Scientist: Our target is a bacterial PemK/MazF family toxin from a type II toxin-antitoxin system. The site spans a long loop and neighbouring helices.

The target sequence: MPSTTTYEFGNVLLVPFPLSDQSTNKKRPAVVISSGAYHQAHPDLILIAVTSQISTPRFGDLIIQDWQSAGLLKASMIKPAITTIEQKLVIRKLGTLQSSDQQDLHQLLQTILGI

The starting nanobody: QVQLQESGGGLVQPGSSLRLSCAASGFDFKKYIMHWVRQAPGKGPEWVSSIDNDGGTTNYATSVKGRFSISRDNPSKTLYLQMNSLRPEDSAVYYCARISGVIGGGLMGPGSYRGQGTQVTVSS

This is the structural model for those sequences.
Amino acid sequence: MPSTTTYEFGNVLLVPFPLSDQSTNKKRPAVVISSGAYHQAHPDLILIAVTSQISTPRFGDLIIQDWQSAGLLKASMIKPAITTIEQKLVIRKLGTLQSSDQQDLHQLLQTILGI
Amino acid sequence: QVQLQESGGGLVQPGSSLRLSCAASGFDFKKYIMHWVRQAPGKGPEWVSSIDNDGGTTNYATSVKGRFSISRDNPSKTLYLQMNSLRPEDSAVYYCARISGVIGGGLMGPGSYRGQGTQVTVSS
Repeated sequence: MPSTTTYEFGNVLLVPFPLSDQSTNKKRPAVVISSGAYHQAHPDLILIAVTSQISTPRFGDLIIQDWQSAGLLKASMIKPAITTIEQKLVIRKLGTLQSSDQQDLHQLLQTILGI
Repeated sequence: QVQLQESGGGLVQPGSSLRLSCAASGFDFKKYIMHWVRQAPGKGPEWVSSIDNDGGTTNYATSVKGRFSISRDNPSKTLYLQMNSLRPEDSAVYYCARISGVIGGGLMGPGSYRGQGTQVTVSS
């Protein structure tokens, strides 16, 4: 039976940070950029990294406008670091980006992925 | 309409202090991360500092860390930059800014706002 938890583009998730030792207790927020159709067909998610370190913005960063409604605890930005993780390793769904932040995320992906 | 108005700049000697202010109106100030950005003649804009919604998290460019202090007063919708130990390389027009969206090679993406700026000149 497939999981009753489904993920969609723009979901904000708490996931294990991709370290060399998966036994570590490090947890990081990330945003789903893969489609629901992909999740139905595969055990994985494609995620883009979130950081609360709002420092000098650089090309390929996205400053999240409404981080609070998205379930983040601190002002945050999306960094252009993309990774794949199995759906079963998701610790918790924190929320979903608001529509204007999702529109910005679409623009970010078009900017950094050559599509 | 979003309005930001900077003040407090001036001509000072190296080692001096200045306090910049920014009066905000036309939006719910307490909901936004606020920034200071500066621009020297002939150069692109340089990010200086940021402060989160409630003032709990502040960040600084390496060139100003330890000398500048950002703060905000949400009831009065005012952003501040305390600048200590000023150097000639700090000379610039300083802008308070509300920055959002995708950063595509510049600091001011669509949906970002800044004021007219306040001139800081540090000369020996």

Colleague: Structures, and whether a substitution strengthens, weakens or maintains binding, are computed rather than measured. Numbering is sequential along each chain, not an antibody scheme. Substituted residues are the binder's; those they touch are the target's.

Scientist: The first step is D52E, V102I and I103W. D52 grazes A75, V102 meets L62, D104, Q107 and L108, and I103 lies along the target's P57–D61 loop. Is affinity gained or lost?

Colleague: Predicted affinity is lost, and no reliable pose emerges. Tryptophan may crowd that loop.

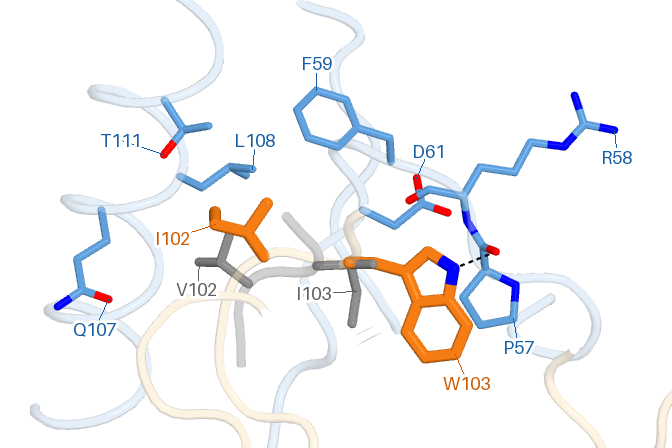
I103W and V102I near target P57, F59 and L108, with old side chains gray, new ones orange and target residues blue. The close-ups each come from a single predicted structure, whose polar contacts are dashed; a bond that most other predictions lack is treated as absent in the text.

Scientist: I33 touches W67 and A75, S100 grazes I63 and Q65, and L107 meets P57. Do I33V, S100M and L107W favour complex formation?

Colleague: It is predicted to be disfavoured, with uncertain placement. Valine may cover less hydrophobic surface.

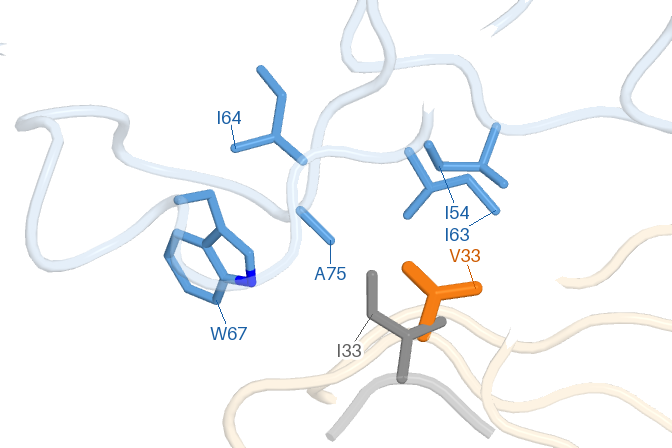
I33V near target I63, W67 and A75.

Scientist: D52 grazes A75, while backbone hydrogen bonds join G101 to I63, and I103 to G60 and D61. Do D52I, G101F and I103P destabilise association?

Colleague: Yes, as modelled, and the pose is unresolved. Proline cannot donate a backbone hydrogen bond, which may contribute.

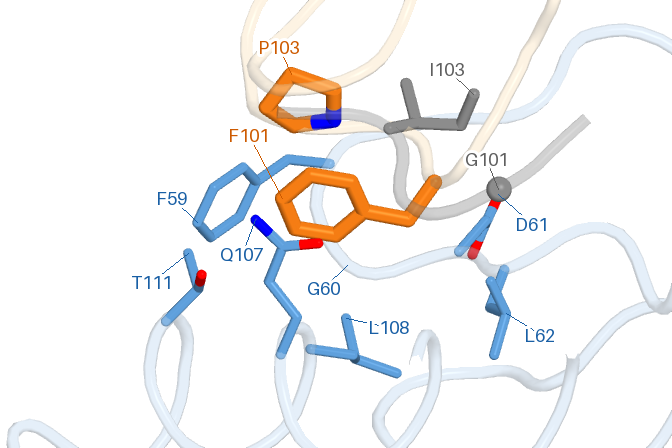
I103P and G101F near target G60, D61 and L62.

Scientist: Next are S50R, N59D and V102N. S50 grazes I54, N59 rests against it, and V102 occupies the target's L62/L108 patch. Does affinity rise or fall?

Colleague: Predicted affinity is about level, so the start remains the running best. R50 now meets I54 as D59 loosens, and the pose shifts, pairing N102's backbone with G60 and D61. Gains and losses may cancel.

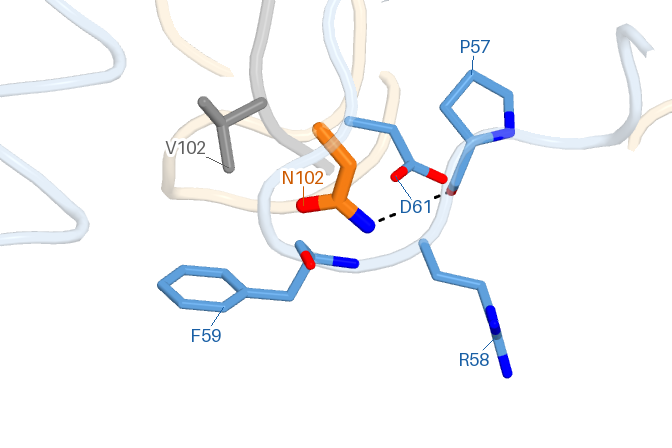
V102N near target P57, R58, F59 and D61, with the old binder laid onto the new pose.

Scientist: I33 meets W67 and A75, D52 grazes A75, and I103 follows the target loop. Do I33F, D52S and I103T make association less stable?

Colleague: No, modelled association becomes more stable, making this the running best. F33 spans I63, Q65, W67 and A75, and its backbone bonds to Q65. S52 and T103 make only light contact, while binder D54 bonds to target Q68. The broad ring plausibly suits this largely hydrophobic surface, though credit cannot be separated.

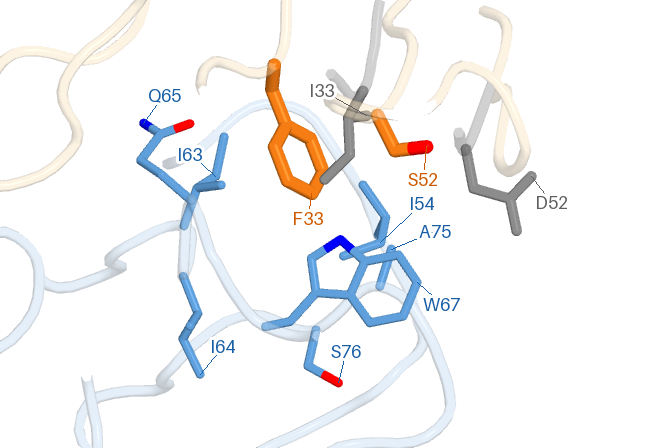
I33F and D52S near target I63, Q65, W67 and A75.

Scientist: K31 grazes Q65, N53 hydrogen-bonds to Q65, W67 and Q68, and G101 skims the target loop. Do K31N, N53S and G101F favour or disfavour the complex?

Colleague: The prediction favours it, and all three carry forward. F101 settles against L62, D104, Q107 and L108, while N31 and S53 touch only lightly. Burying a ring against leucines may outweigh the hydrogen bonds lost from binder positions 53 and 54.

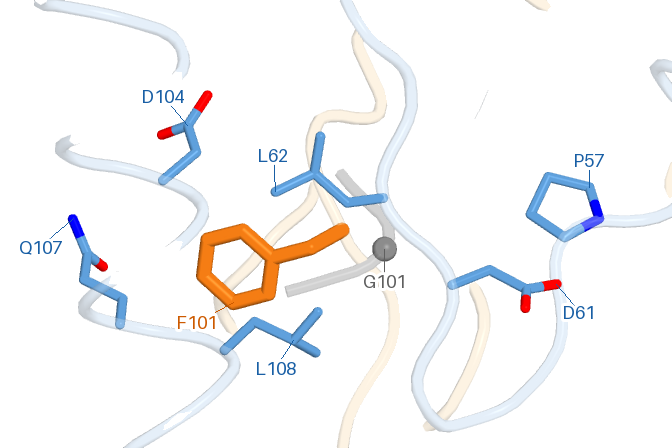
G101F near target L62, D104, Q107 and L108.

Scientist: N31 grazes Q65, S100 hydrogen-bonds to D104 and I63's backbone, and T103 meets T111. Do N31Y, S100F and T103I gain affinity over the running best?

Colleague: They lose much predicted affinity, with no dependable pose. Phenylalanine lacks serine's hydroxyl, probably sacrificing the bond to target D104.

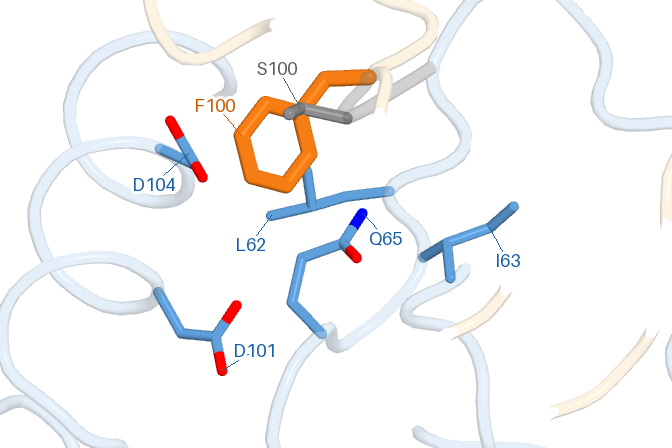
S100F near target I63, Q65 and D104.

Scientist: N59 bonds to I54's backbone, S100 bonds to D104, and F101 covers the leucine patch. Is complex formation favoured by N59D, S100T and F101H?

Colleague: It is strongly disfavoured in the prediction, and placement is unclear. Aspartate lacks asparagine's side-chain donor, and histidine may be too polar here.

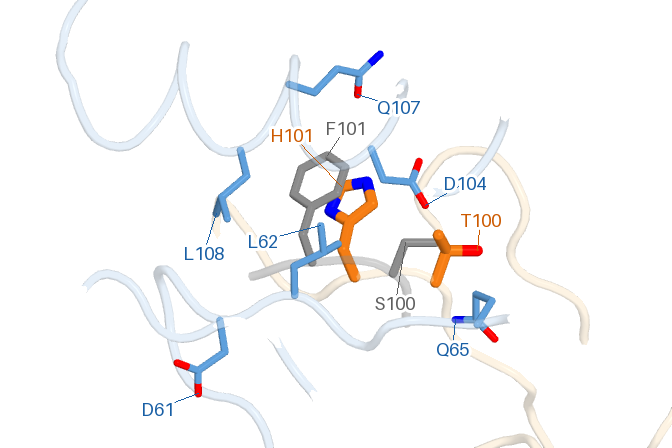
F101H and S100T near target L62, D104 and L108.

Scientist: F33 covers the target's W67 patch, S53 skims it, and T103 meets T111. Do F33D, S53A and T103Q destabilise association?

Colleague: Yes, computed stability falls sharply, leaving no trustworthy pose. Burying a charge in the ring's place is probably costly.

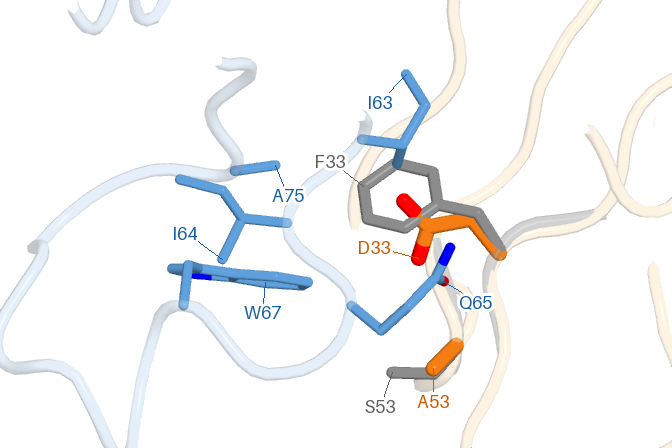
F33D and S53A, laid onto the earlier pose, near target I63, Q65 and W67.

Scientist: Consider S100D, F101E and G104M. S100 and F101 both contact target D104, and binder G104 grazes F59. What happens to affinity?

Colleague: Predicted affinity drops steeply, without a settled pose. Two new carboxylates may repel the target's aspartate.

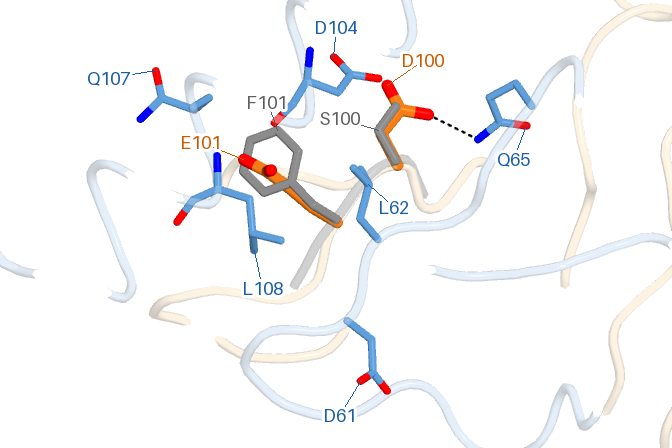
F101E and S100D near target D61, L62 and D104.

Scientist: F33 and S52 both lie against W67, and T103 against T111. Do F33V, S52D and T103P favour the complex?

Colleague: They are expected to disfavour it heavily, and the pose is uncertain. Valine probably cannot match the ring's reach, and proline may distort CDR3.

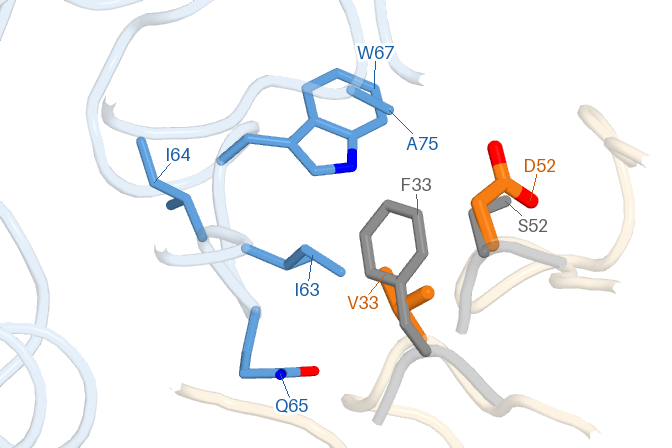
F33V and S52D near target I63, W67 and A75.

Scientist: N31 grazes Q65, while M34 and G56 have no lasting target contact. Do N31A, M34L and G56D make association less stable?

Colleague: No, predicted stability improves, and this becomes the running best. A31 still grazes Q65 and the other two gain no steady partner, so contacts don't explain it.

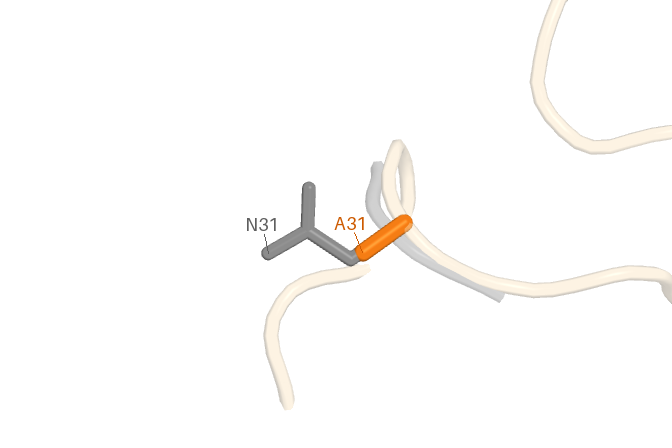
N31A, with no target residue close enough to draw.

Scientist: G55 has no steady partner, I99's backbone bonds to Q65, and T103 meets T111. Do G55D, I99F and T103I gain or lose affinity?

Colleague: They lose a great deal, as computed. D55 stays unengaged, F99 keeps the bond, and I103 only brushes F59. Binder S52 and T57 also leave target W67 and A75, suggesting a wider disturbance.

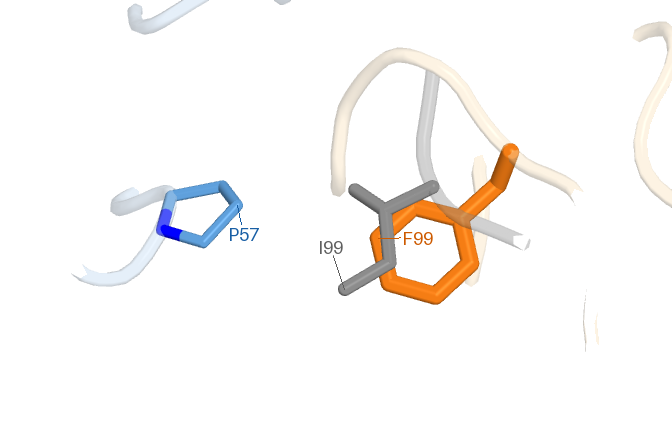
I99F near target P57.

Scientist: H35 grazes I63, T57 meets A75, and V102 now lies along P57–F59, its backbone paired with G60 and D61. Is formation favoured by H35S, T57Y and V102I?

Colleague: Modelled formation is greatly disfavoured, with no clear placement. The larger side chains at 57 and 102 may not fit.

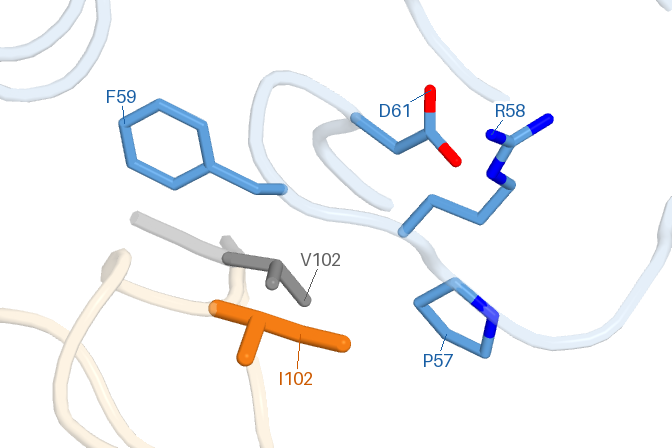
V102I near target P57, R58, F59 and D61.

Scientist: F33 covers the W67 patch, N59 bonds to I54, and L107 meets P57. Do F33L, N59R and L107N destabilise association?

Colleague: Yes, severely in the prediction, which yields no reliable pose. Three separate contacts may suffer together.

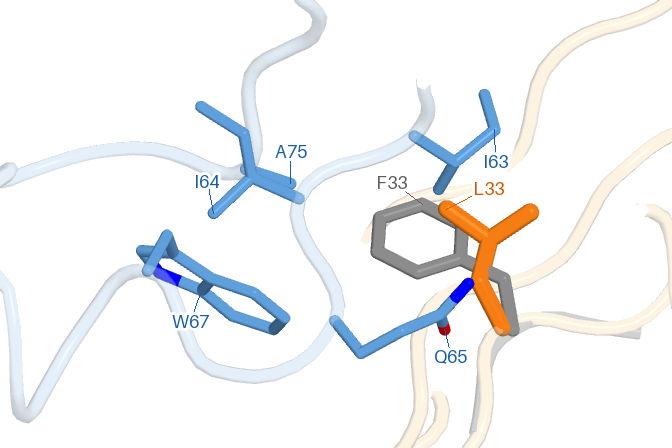
F33L, laid onto the earlier pose, near target I63, W67 and A75.

Scientist: Binder D54 touches W67, N59 bonds to target I54, and F101 covers the leucine patch. How does affinity fare with D54E, N59G and F101V?

Colleague: A large loss is predicted, with the pose unresolved. Glycine removes the side-chain amide, and valine probably underfills the patch.

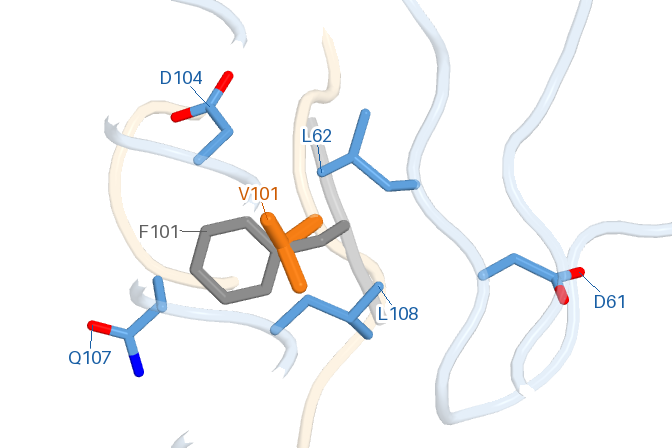
F101V near target L62, Q107 and L108.

Scientist: T57 meets A75, F101 the leucines, and T103 T111. Do T57N, F101Y and T103Y favour complex formation?

Colleague: Computed formation is far less favourable, and placement is doubtful. Tyrosine could bury an unpaired hydroxyl at 101 or crowd position 103.

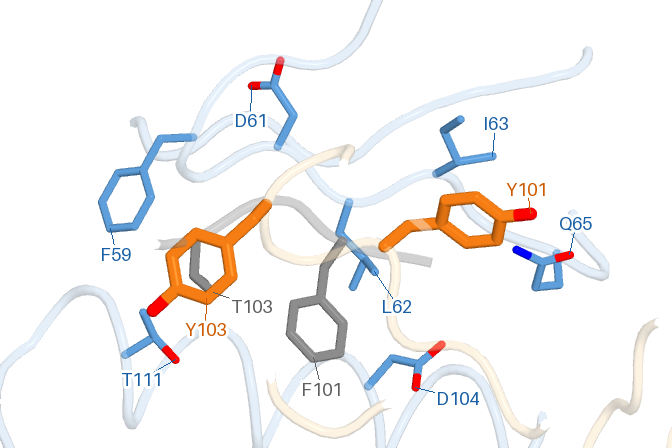
F101Y and T103Y near target F59, L62, D104 and T111.

Scientist: S53 skims Q65 and W67, V102 follows the target loop, and T103 meets T111. Is association less stable with S53L, V102H and T103M?

Colleague: Yes, much less, as modelled, without a convincing pose. Added bulk may prevent close backbone pairing.

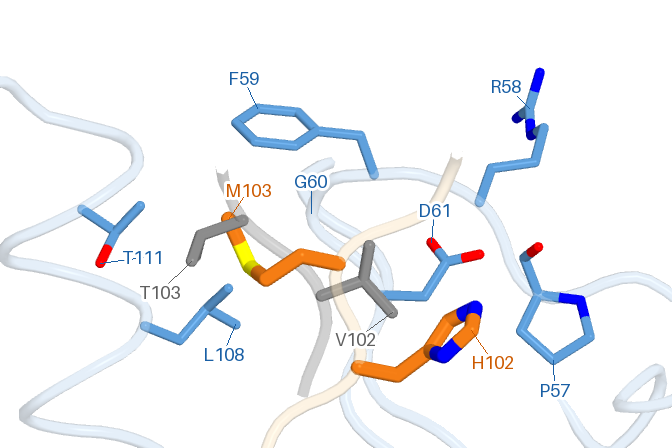
V102H and T103M near target P57, G60, D61 and T111.

Scientist: F33's backbone bonds to Q65, N59 bonds to I54, and V102 hugs the target loop. Do F33P, N59F and V102T gain or lose affinity?

Colleague: Predicted affinity falls a long way, and no firm pose results. Proline and phenylalanine each remove a hydrogen-bond donor, a plausible cause.

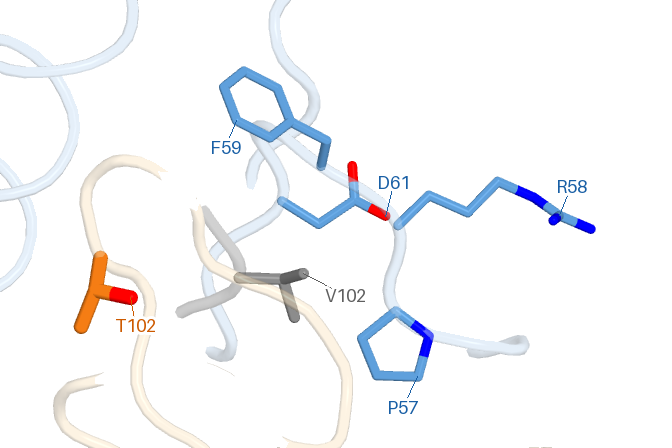
V102T, laid onto the earlier pose, near target P57, R58, F59 and D61.

Scientist: Which design is best overall?

Colleague: The one carrying K31A, I33F, M34L, D52S, N53S, G56D, G101F and I103T. It is predicted to bind far better than the start, with moderate confidence in its interface.

Its sequence: QVQLQESGGGLVQPGSSLRLSCAASGFDFKAYFLHWVRQAPGKGPEWVSSISSDGDTTNYATSVKGRFSISRDNPSKTLYLQMNSLRPEDSAVYYCARISFVTGGGLMGPGSYRGQGTQVTVSS

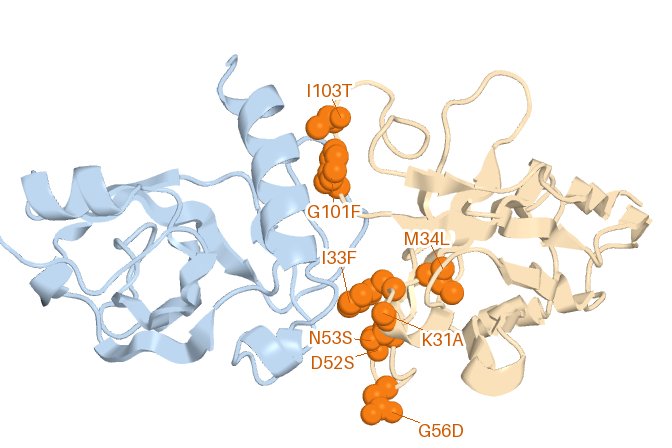
The final complex, with the target pale blue, the binder pale orange and side chains differing from the start as orange spheres.

Scientist: What does this target want from a binder?

Colleague: The predictions favour two aromatic anchors: binder F33 against target I63, Q65, W67 and A75, and binder F101 against the L62/L108 patch. CDR3 also pairs with the target's backbone, apparently helped by compact side chains: S100, which also bonds to target D104, V102 along the loop, and T103 beside target T111. Binder N59 offers an amide to target I54, while the binder's hydrophobic W47 and L107 cover target P57.

The predictions disfavour variants that shrink either anchor or make it more polar, place acids beside target D104, put proline at backbone-bonding positions, or enlarge those compact CDR3 residues. Every step combines substitutions, so these individual preferences remain inferences.